A lone tyrosine stood among the leucines and isoleucines of the largely helical binding site on PRE4, a transcription factor from Arabidopsis thaliana. Facing it was a three-helix minibinder of 66 residues.

Target sequence: MSSRKSRSRQTGASMITDEQINDLVLQLHRLLPELANNRRSGKVSASRVLQETCSYIRNLSKEVDDLSERLSQLLESTDSAQAALIRSLLMQ

Starting binder: NPARTVEDWRRKWQGKADRVLSKVSDPETRAEIRAAYEKRFGELERLVAVLERSGSPPARALLALA

This is the structural model for those sequences.
Amino acid sequence: MSSRKSRSRQTGASMITDEQINDLVLQLHRLLPELANNRRSGKVSASRVLQETCSYIRNLSKEVDDLSERLSQLLESTDSAQAALIRSLLMQ
Amino acid sequence: NPARTVEDWRRKWQGKADRVLSKVSDPETRAEIRAAYEKRFGELERLVAVLERSGSPPARALLALA
Repeated sequence: MSSRKSRSRQTGASMITDEQINDLVLQLHRLLPELANNRRSGKVSASRVLQETCSYIRNLSKEVDDLSERLSQLLESTDSAQAALIRSLLMQ
Repeated sequence: NPARTVEDWRRKWQGKADRVLSKVSDPETRAEIRAAYEKRFGELERLVAVLERSGSPPARALLALA
């Protein structure tokens, strides 16, 4: 039967259903507030969910790298106010 | 393998944190720096746990990209 054979495996967003995306958004909404906004305004595309989640991961990685670089620069200078400067940087 | 990906990220980020911490002797300042790194680790770990629990095709796609 041709209809049963037409479900050969596919890669990419064409294999992802709207129901699967909506379920994932519900599971992620507390971690990714921008997905929660998109859910209220209507359907959320698979492409959008994947892109927003990947952006979140890349942002976490960038935050770690930026923190490490800024702290390293601060610690290379000799400064009696080092602790206050570190605390101020960590509050950003 | 999502568990391996998280372990690789934690090892890399812990190495960066340890290098910074080795230059700081004040215990209170060390604790504040450590907490800042652990906040980011925790956010990634929570995201991965959600994706692993879901197991859906989009969740698996995201784990493969991470």

All structures and binding effects described here were predicted by computation, and none was measured. Each mutant was compared with the parent sequence, meaning the best design up to that point, and its changes were carried forward only where stated.

## Mutant 1: E43Q

E43Q removed the charge from Glu43, which lay in the binder's second helix against target Leu60. Predicted affinity stayed about level with the parent sequence. Glutamine kept the same contact, suggesting that the charge mattered little.

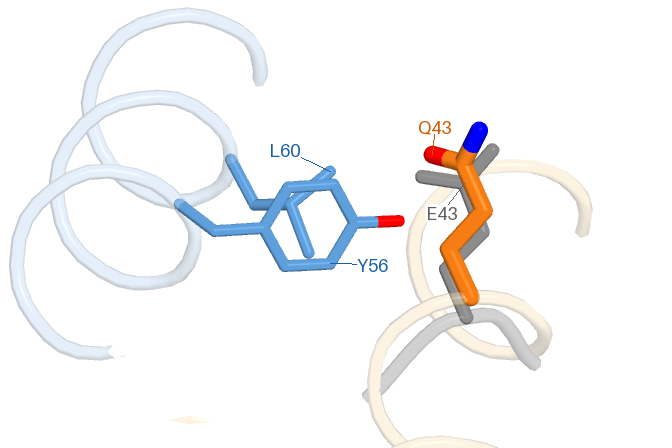
E43Q near target Tyr56 and Leu60, with the old side chain gray, the new one orange and target residues blue. Here and below, any dashes link polar atoms that lie close in one sampled model; the text follows the consensus of the predictions, so the two can differ.

## Mutant 2: V50N

V50N placed an amide in the second helix, where valine had touched target Gln27 and Leu28. This binder was predicted to underperform the parent sequence. Asparagine hydrogen-bonded to Gln27 and reached target Leu31 but left Leu28. The polar bonds probably could not repay the loss of a nonpolar side chain among leucines.

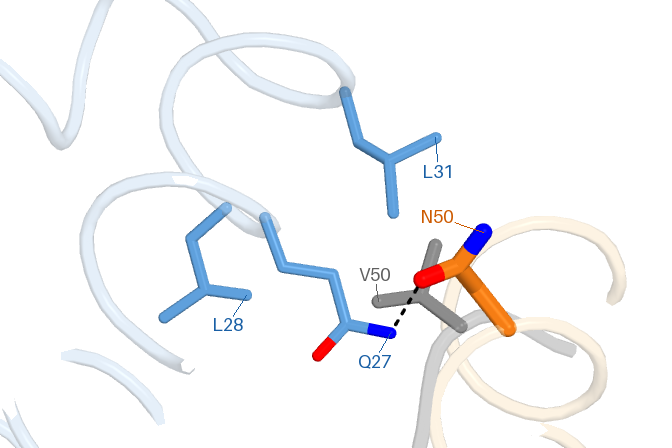
V50N with target Gln27, Leu28 and Leu31.

## Mutant 3: L47M

L47M altered a second-helix leucine nestled among target Leu31, Thr53, Tyr56 and Ile57. With methionine introduced, computed affinity held steady. It kept those partners and added target Leu28 and Leu32, but the cost of ordering a flexible side chain may have offset the extra reach.

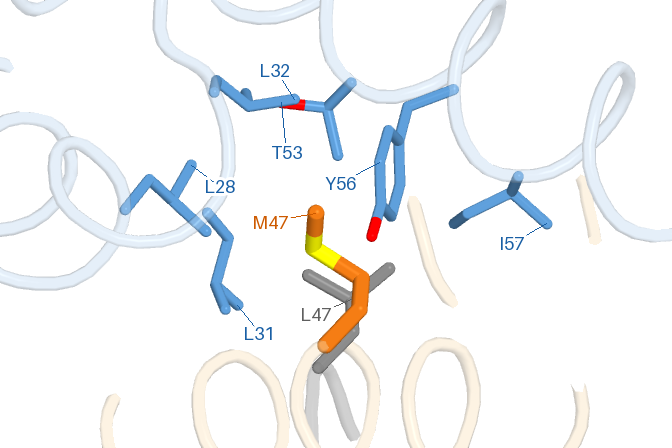
L47M among target Leu28, Leu31, Leu32, Thr53, Tyr56 and Ile57.

## Mutant 4: R4F, Y37F, P58E

R4F changed a loop residue with no steady target partner. Y37F removed a hydroxyl bonded to target Ser68, and P58E replaced a third-helix proline touching target Ile16, Gln20, Ile21 and Leu24. Together, the changes severely compromised predicted affinity. No reliable bound arrangement emerged. A charge near nonpolar residues was one possible cause, but no change was isolated.

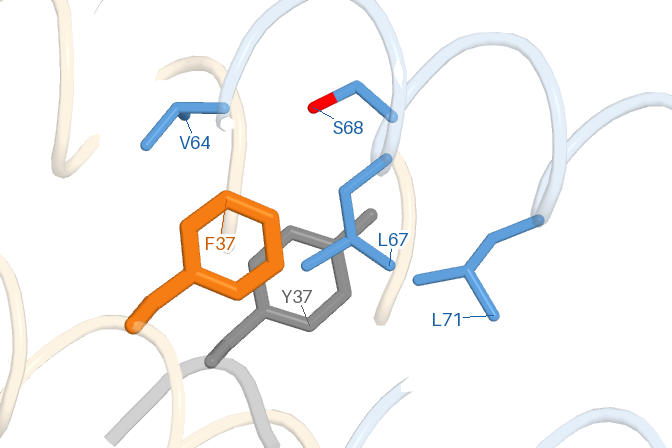
Y37F with target Val64, Leu67, Ser68 and Leu71.

## Mutant 5: E43F

E43F put an aromatic ring in place of the glutamate resting on target Leu60. Expected affinity was greatly diminished versus the parent sequence. The binder could not be placed with confidence, so contacts offered no explanation. Since glutamine had been tolerated, the ring's bulk seemed a likelier problem than the lost charge.

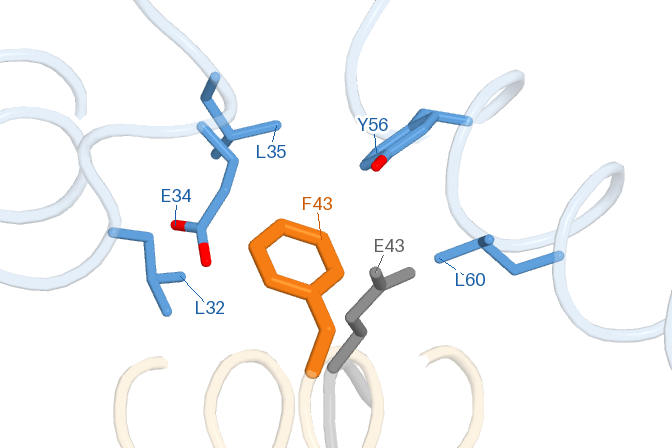
E43F with target Leu32, Glu34, Leu35, Tyr56 and Leu60.

## Mutant 6: E32V, Y37F, L65A

E32V removed a salt bridge to target Arg87, Y37F altered the ring beside target Val64, Leu67 and Ser68, and L65A shortened a leucine touching target Cys54. The resulting binder fell short of the parent sequence in predicted affinity. It also docked differently: Val32 met target Gln27 and Leu28, Phe37 met target Tyr56 and Ile57, and Ala65 had no steady partner. The lost polar bonds may have helped set the helices' alignment.

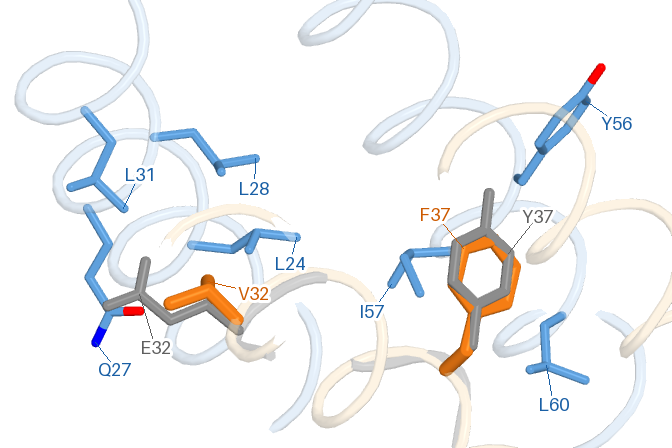
Y37F and E32V near target Gln27, Leu28, Tyr56 and Ile57, with the old binder laid onto the new pose.

## Mutant 7: R46I, V50D, P58F

R46I replaced an arginine grazing target Leu31, V50D the valine on target Gln27 and Leu28, and P58F the proline near target Ile21 and Leu24. With all three introduced, modelled affinity fell. Binder Ile46 and Asp50 both touched Leu31, while Phe58 extended to target Ala46. As with asparagine, a polar residue at position 50 left Leu28, though the other changes could have contributed.

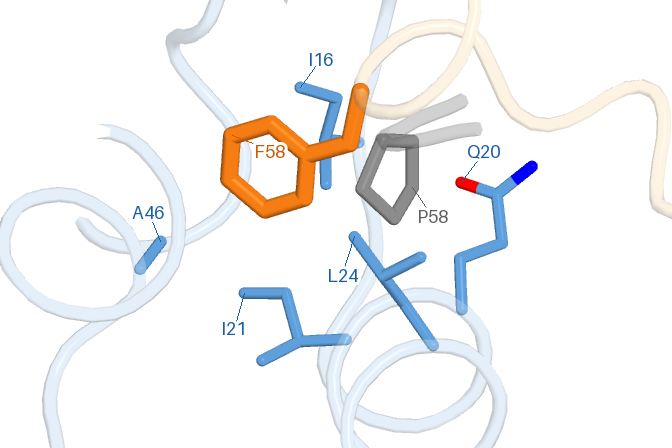
P58F with target Ile16, Gln20, Ile21, Leu24 and Ala46.

## Mutant 8: V20F

V20F enlarged a first-helix valine that leaned on target Leu71. The change spared predicted affinity. The ring spread across target Ser68, Leu71, Ser72 and Leu75, but binder Trp13 came away from target Leu60, Ser61 and Val64, so gain and loss may have cancelled.

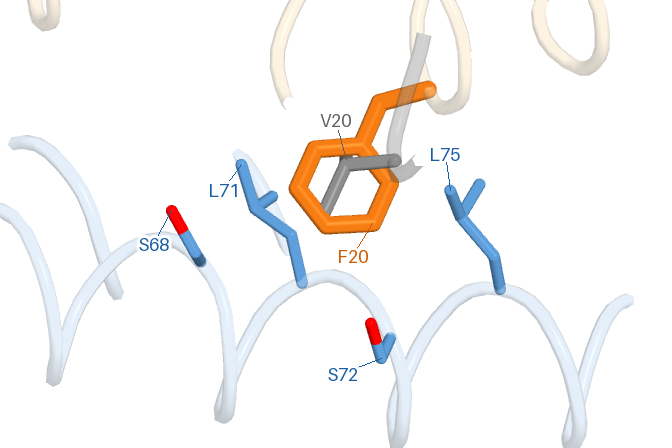
V20F with target Ser68, Leu71, Ser72 and Leu75.

## Mutant 9: L47I

L47I moved the branch point of the side chain lying among target Leu31, Thr53, Tyr56 and Ile57. Predicted affinity improved, and this mutant became the parent sequence. Isoleucine kept all those partners but Thr53, while binder Leu51 settled against target Leu28. Given that the longer methionine had brought no gain, shape probably mattered more than reach.

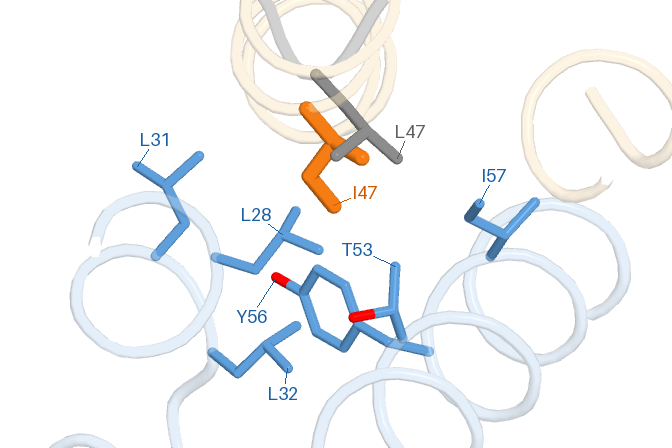
L47I among target Leu28, Leu31, Thr53, Tyr56 and Ile57.

## Mutant 10: W13M, Y37F, A66D

W13M replaced a first-helix tryptophan covering target Leu60, Ser61 and Val64. Y37F removed the bond to target Ser68, and A66D changed the terminal alanine that brushed target Ile57. This binder was predicted to match the parent sequence. Met13 touched target Val64 and Asp65, Phe37 stayed in the tyrosine's patch, and Asp66 skimmed target Arg58. In this combination, neither the tryptophan nor the hydroxyl appeared essential.

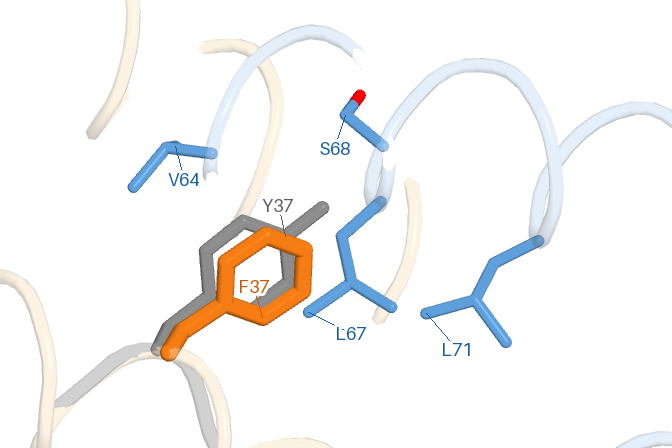
Y37F beside target Val64, Leu67, Ser68 and Leu71.

## Mutant 11: W13Q, I33E, P58F

W13Q replaced that same tryptophan, I33E a second-helix isoleucine between target Leu71 and Ile86, and P58F the proline now on target Ile21 and Leu50. With these introduced, computed affinity dropped sharply. The model gave no trustworthy complex. Burying glutamate between nonpolar side chains was a plausible cause, inseparable from the other changes.

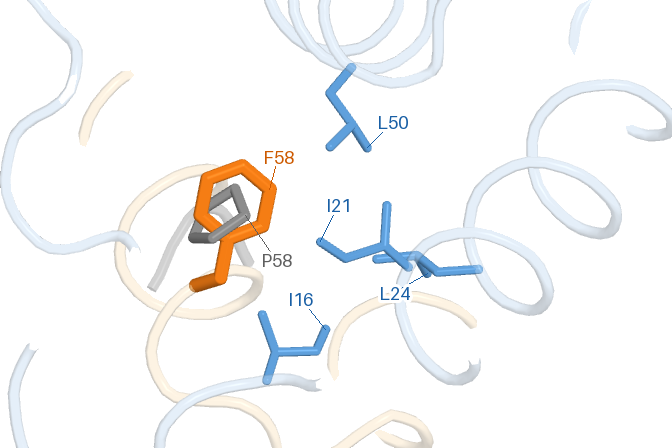
P58F with target Ile16, Ile21, Leu24 and Leu50.

## Mutant 12: E43P, S54N, L62A

E43P replaced the glutamate that touched target Leu60 and by now hydrogen-bonded to target Tyr56. S54N changed a second-helix serine on target Leu24, and L62A trimmed a third-helix leucine on target Thr53 and Cys54. The changes slightly boosted predicted affinity, and all entered the parent sequence.

Binder Pro43 rested on Tyr56, Asn54 kept Leu24 and added hydrogen bonds with target Gln20, and Ala62 made only glancing contact. The new bonds may have helped, but the credit belonged to the set.

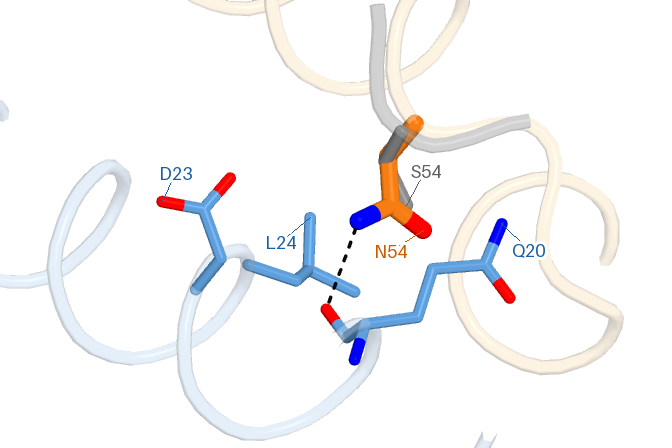
S54N with target Gln20, Asp23 and Leu24.

## Mutant 13: T29L

T29L changed a threonine early in the second helix, next to target Ile86. Computed affinity improved over the parent sequence, and the change was kept. Leucine retained Ile86 and also reached target Ala83 and Arg87. It probably buried more nonpolar surface, and it generally suits a helix better than threonine does.

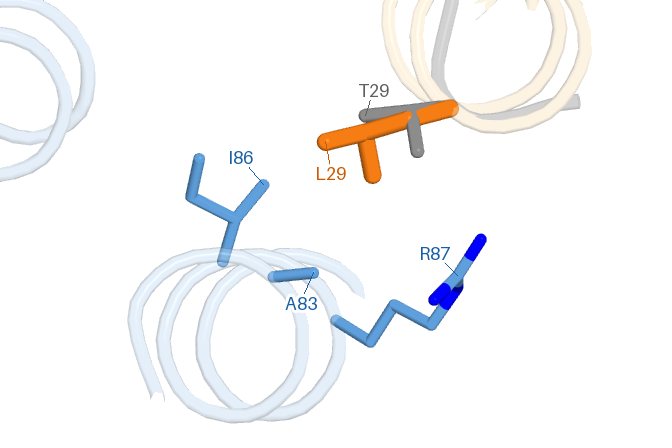
T29L with target Ala83, Ile86 and Arg87.

## Mutant 14: K39R

K39R exchanged a second-helix lysine that had no lasting contact with the target. The binder with arginine was expected to match the parent sequence. It hydrogen-bonded to the backbone of target Leu90, where competition from water may have left the bond worth little.

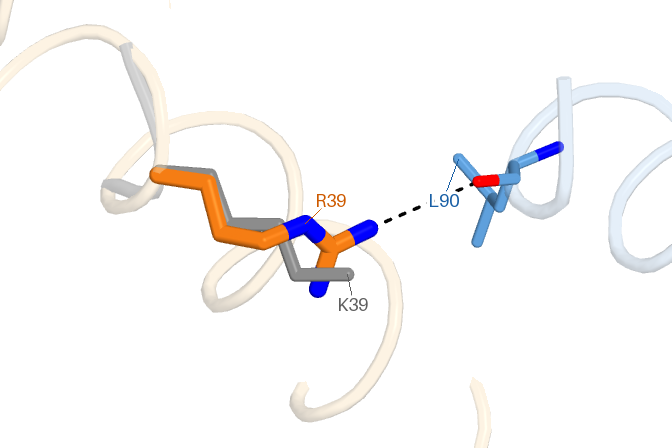
K39R with target Leu90.

## Mutant 15: F41V

F41V shrank a second-helix phenylalanine lying against target Val64. With valine introduced, predicted affinity was essentially unchanged. The smaller residue scarcely reached Val64, which suggested that the ring's contact had been dispensable.

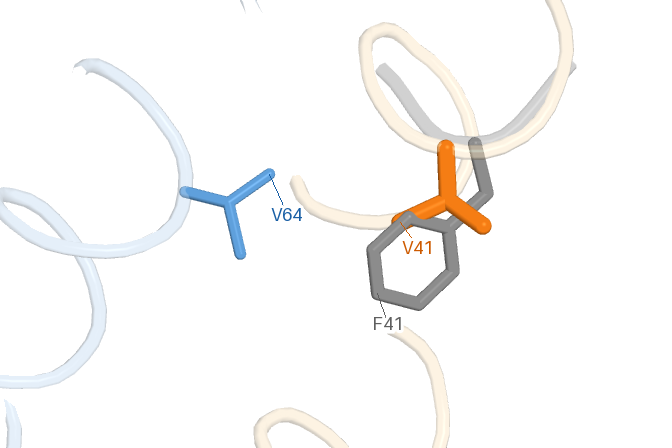
F41V with target Val64.

## Mutant 16: L65A

L65A, this time alone, shortened a third-helix leucine whose backbone now hydrogen-bonded to target Arg58. The change left modelled affinity intact. Alanine made the same bond, as might be expected of an interaction that needs no side chain.

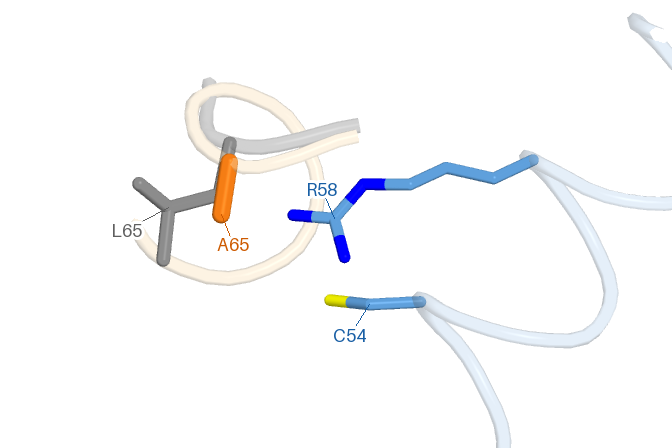
L65A with target Cys54 and Arg58.

## Mutant 17: R40M

R40M replaced a second-helix arginine that lay along target Leu60 and Val64 and formed a salt bridge with target Glu63. Predicted affinity was retained from the parent sequence. Methionine pressed against Glu63 and Val64, so a long nonpolar chain could apparently stand in for the charged one.

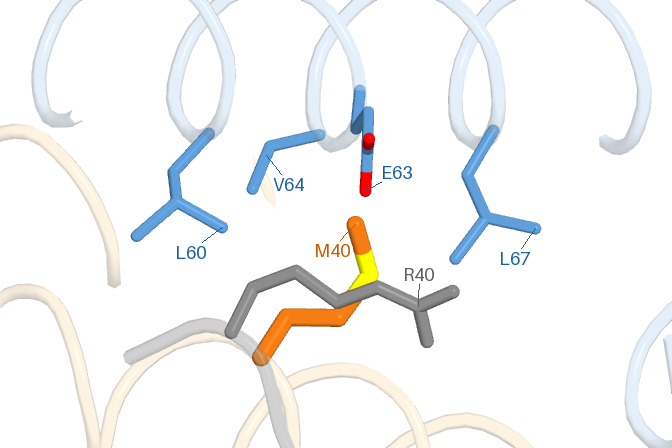
R40M with target Leu60, Glu63, Val64 and Leu67.

## Mutant 18: Y37R

Y37R replaced the second-helix tyrosine that sat on target Val64, Leu67 and Leu71 and hydrogen-bonded to target Ser68. This binder was predicted to underperform the parent sequence by a wide margin. Arginine still bonded to Ser68 but lost the nonpolar contacts. Alongside the phenylalanine tolerated in mutant 10, this pointed to the ring as the important feature.

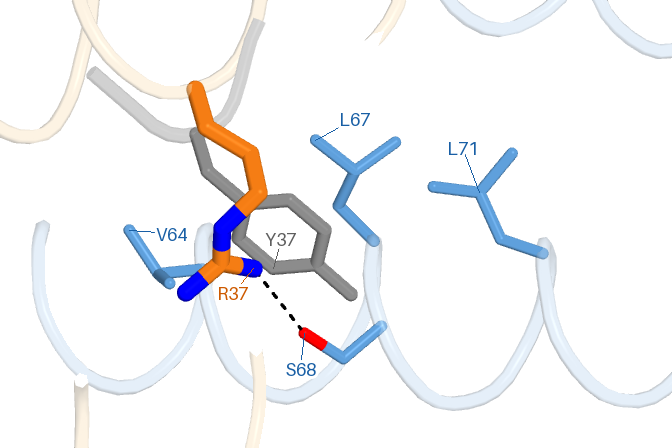
Y37R with target Val64, Leu67, Ser68 and Leu71.

## What the predictions favored

The best design was mutant 13, which carried T29L, E43P, L47I, S54N and L62A. Its predicted binding was far better than that of the starting binder, and its interface was modelled with confidence.

Final sequence: NPARTVEDWRRKWQGKADRVLSKVSDPELRAEIRAAYEKRFGPLERIVAVLERNGSPPARAALALA

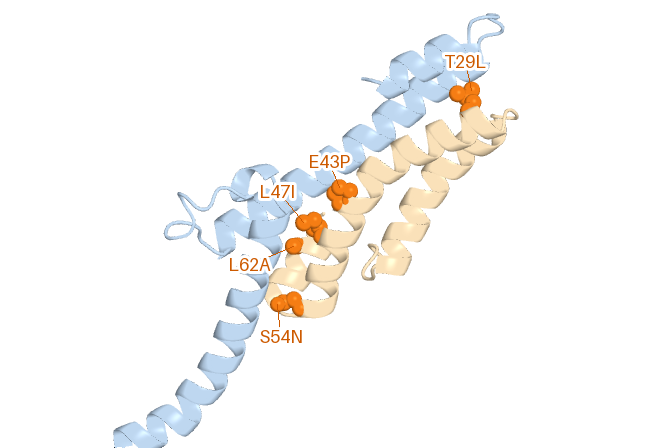
The final complex, with the target pale blue, the binder pale orange and side chains that differ from the start as orange spheres.

The predictions favored a well-fitted nonpolar face along the binder's second helix. It had leucine at 29 against target Ala83, Ile86 and Arg87, an aromatic ring at 37 over target Val64, Leu67 and Leu71, isoleucine at 47 beside target Leu31, Tyr56 and Ile57, and valine at 50 on target Leu28. Support for binder Ile33 and Pro58, and for Pro43, Asn54 and Ala62, came only from combined changes. Binder positions 39, 40, 41 and 65 each tolerated the substitution tried alone.

The predictions disfavored arginine at 37, phenylalanine at 43 and polar residues at 50, with weaker evidence against charges at 33 and 58. Extra contacts alone did not ensure a predicted gain, and hydrogen bonds appeared to be a poor substitute for close packing against this target's leucines and valines.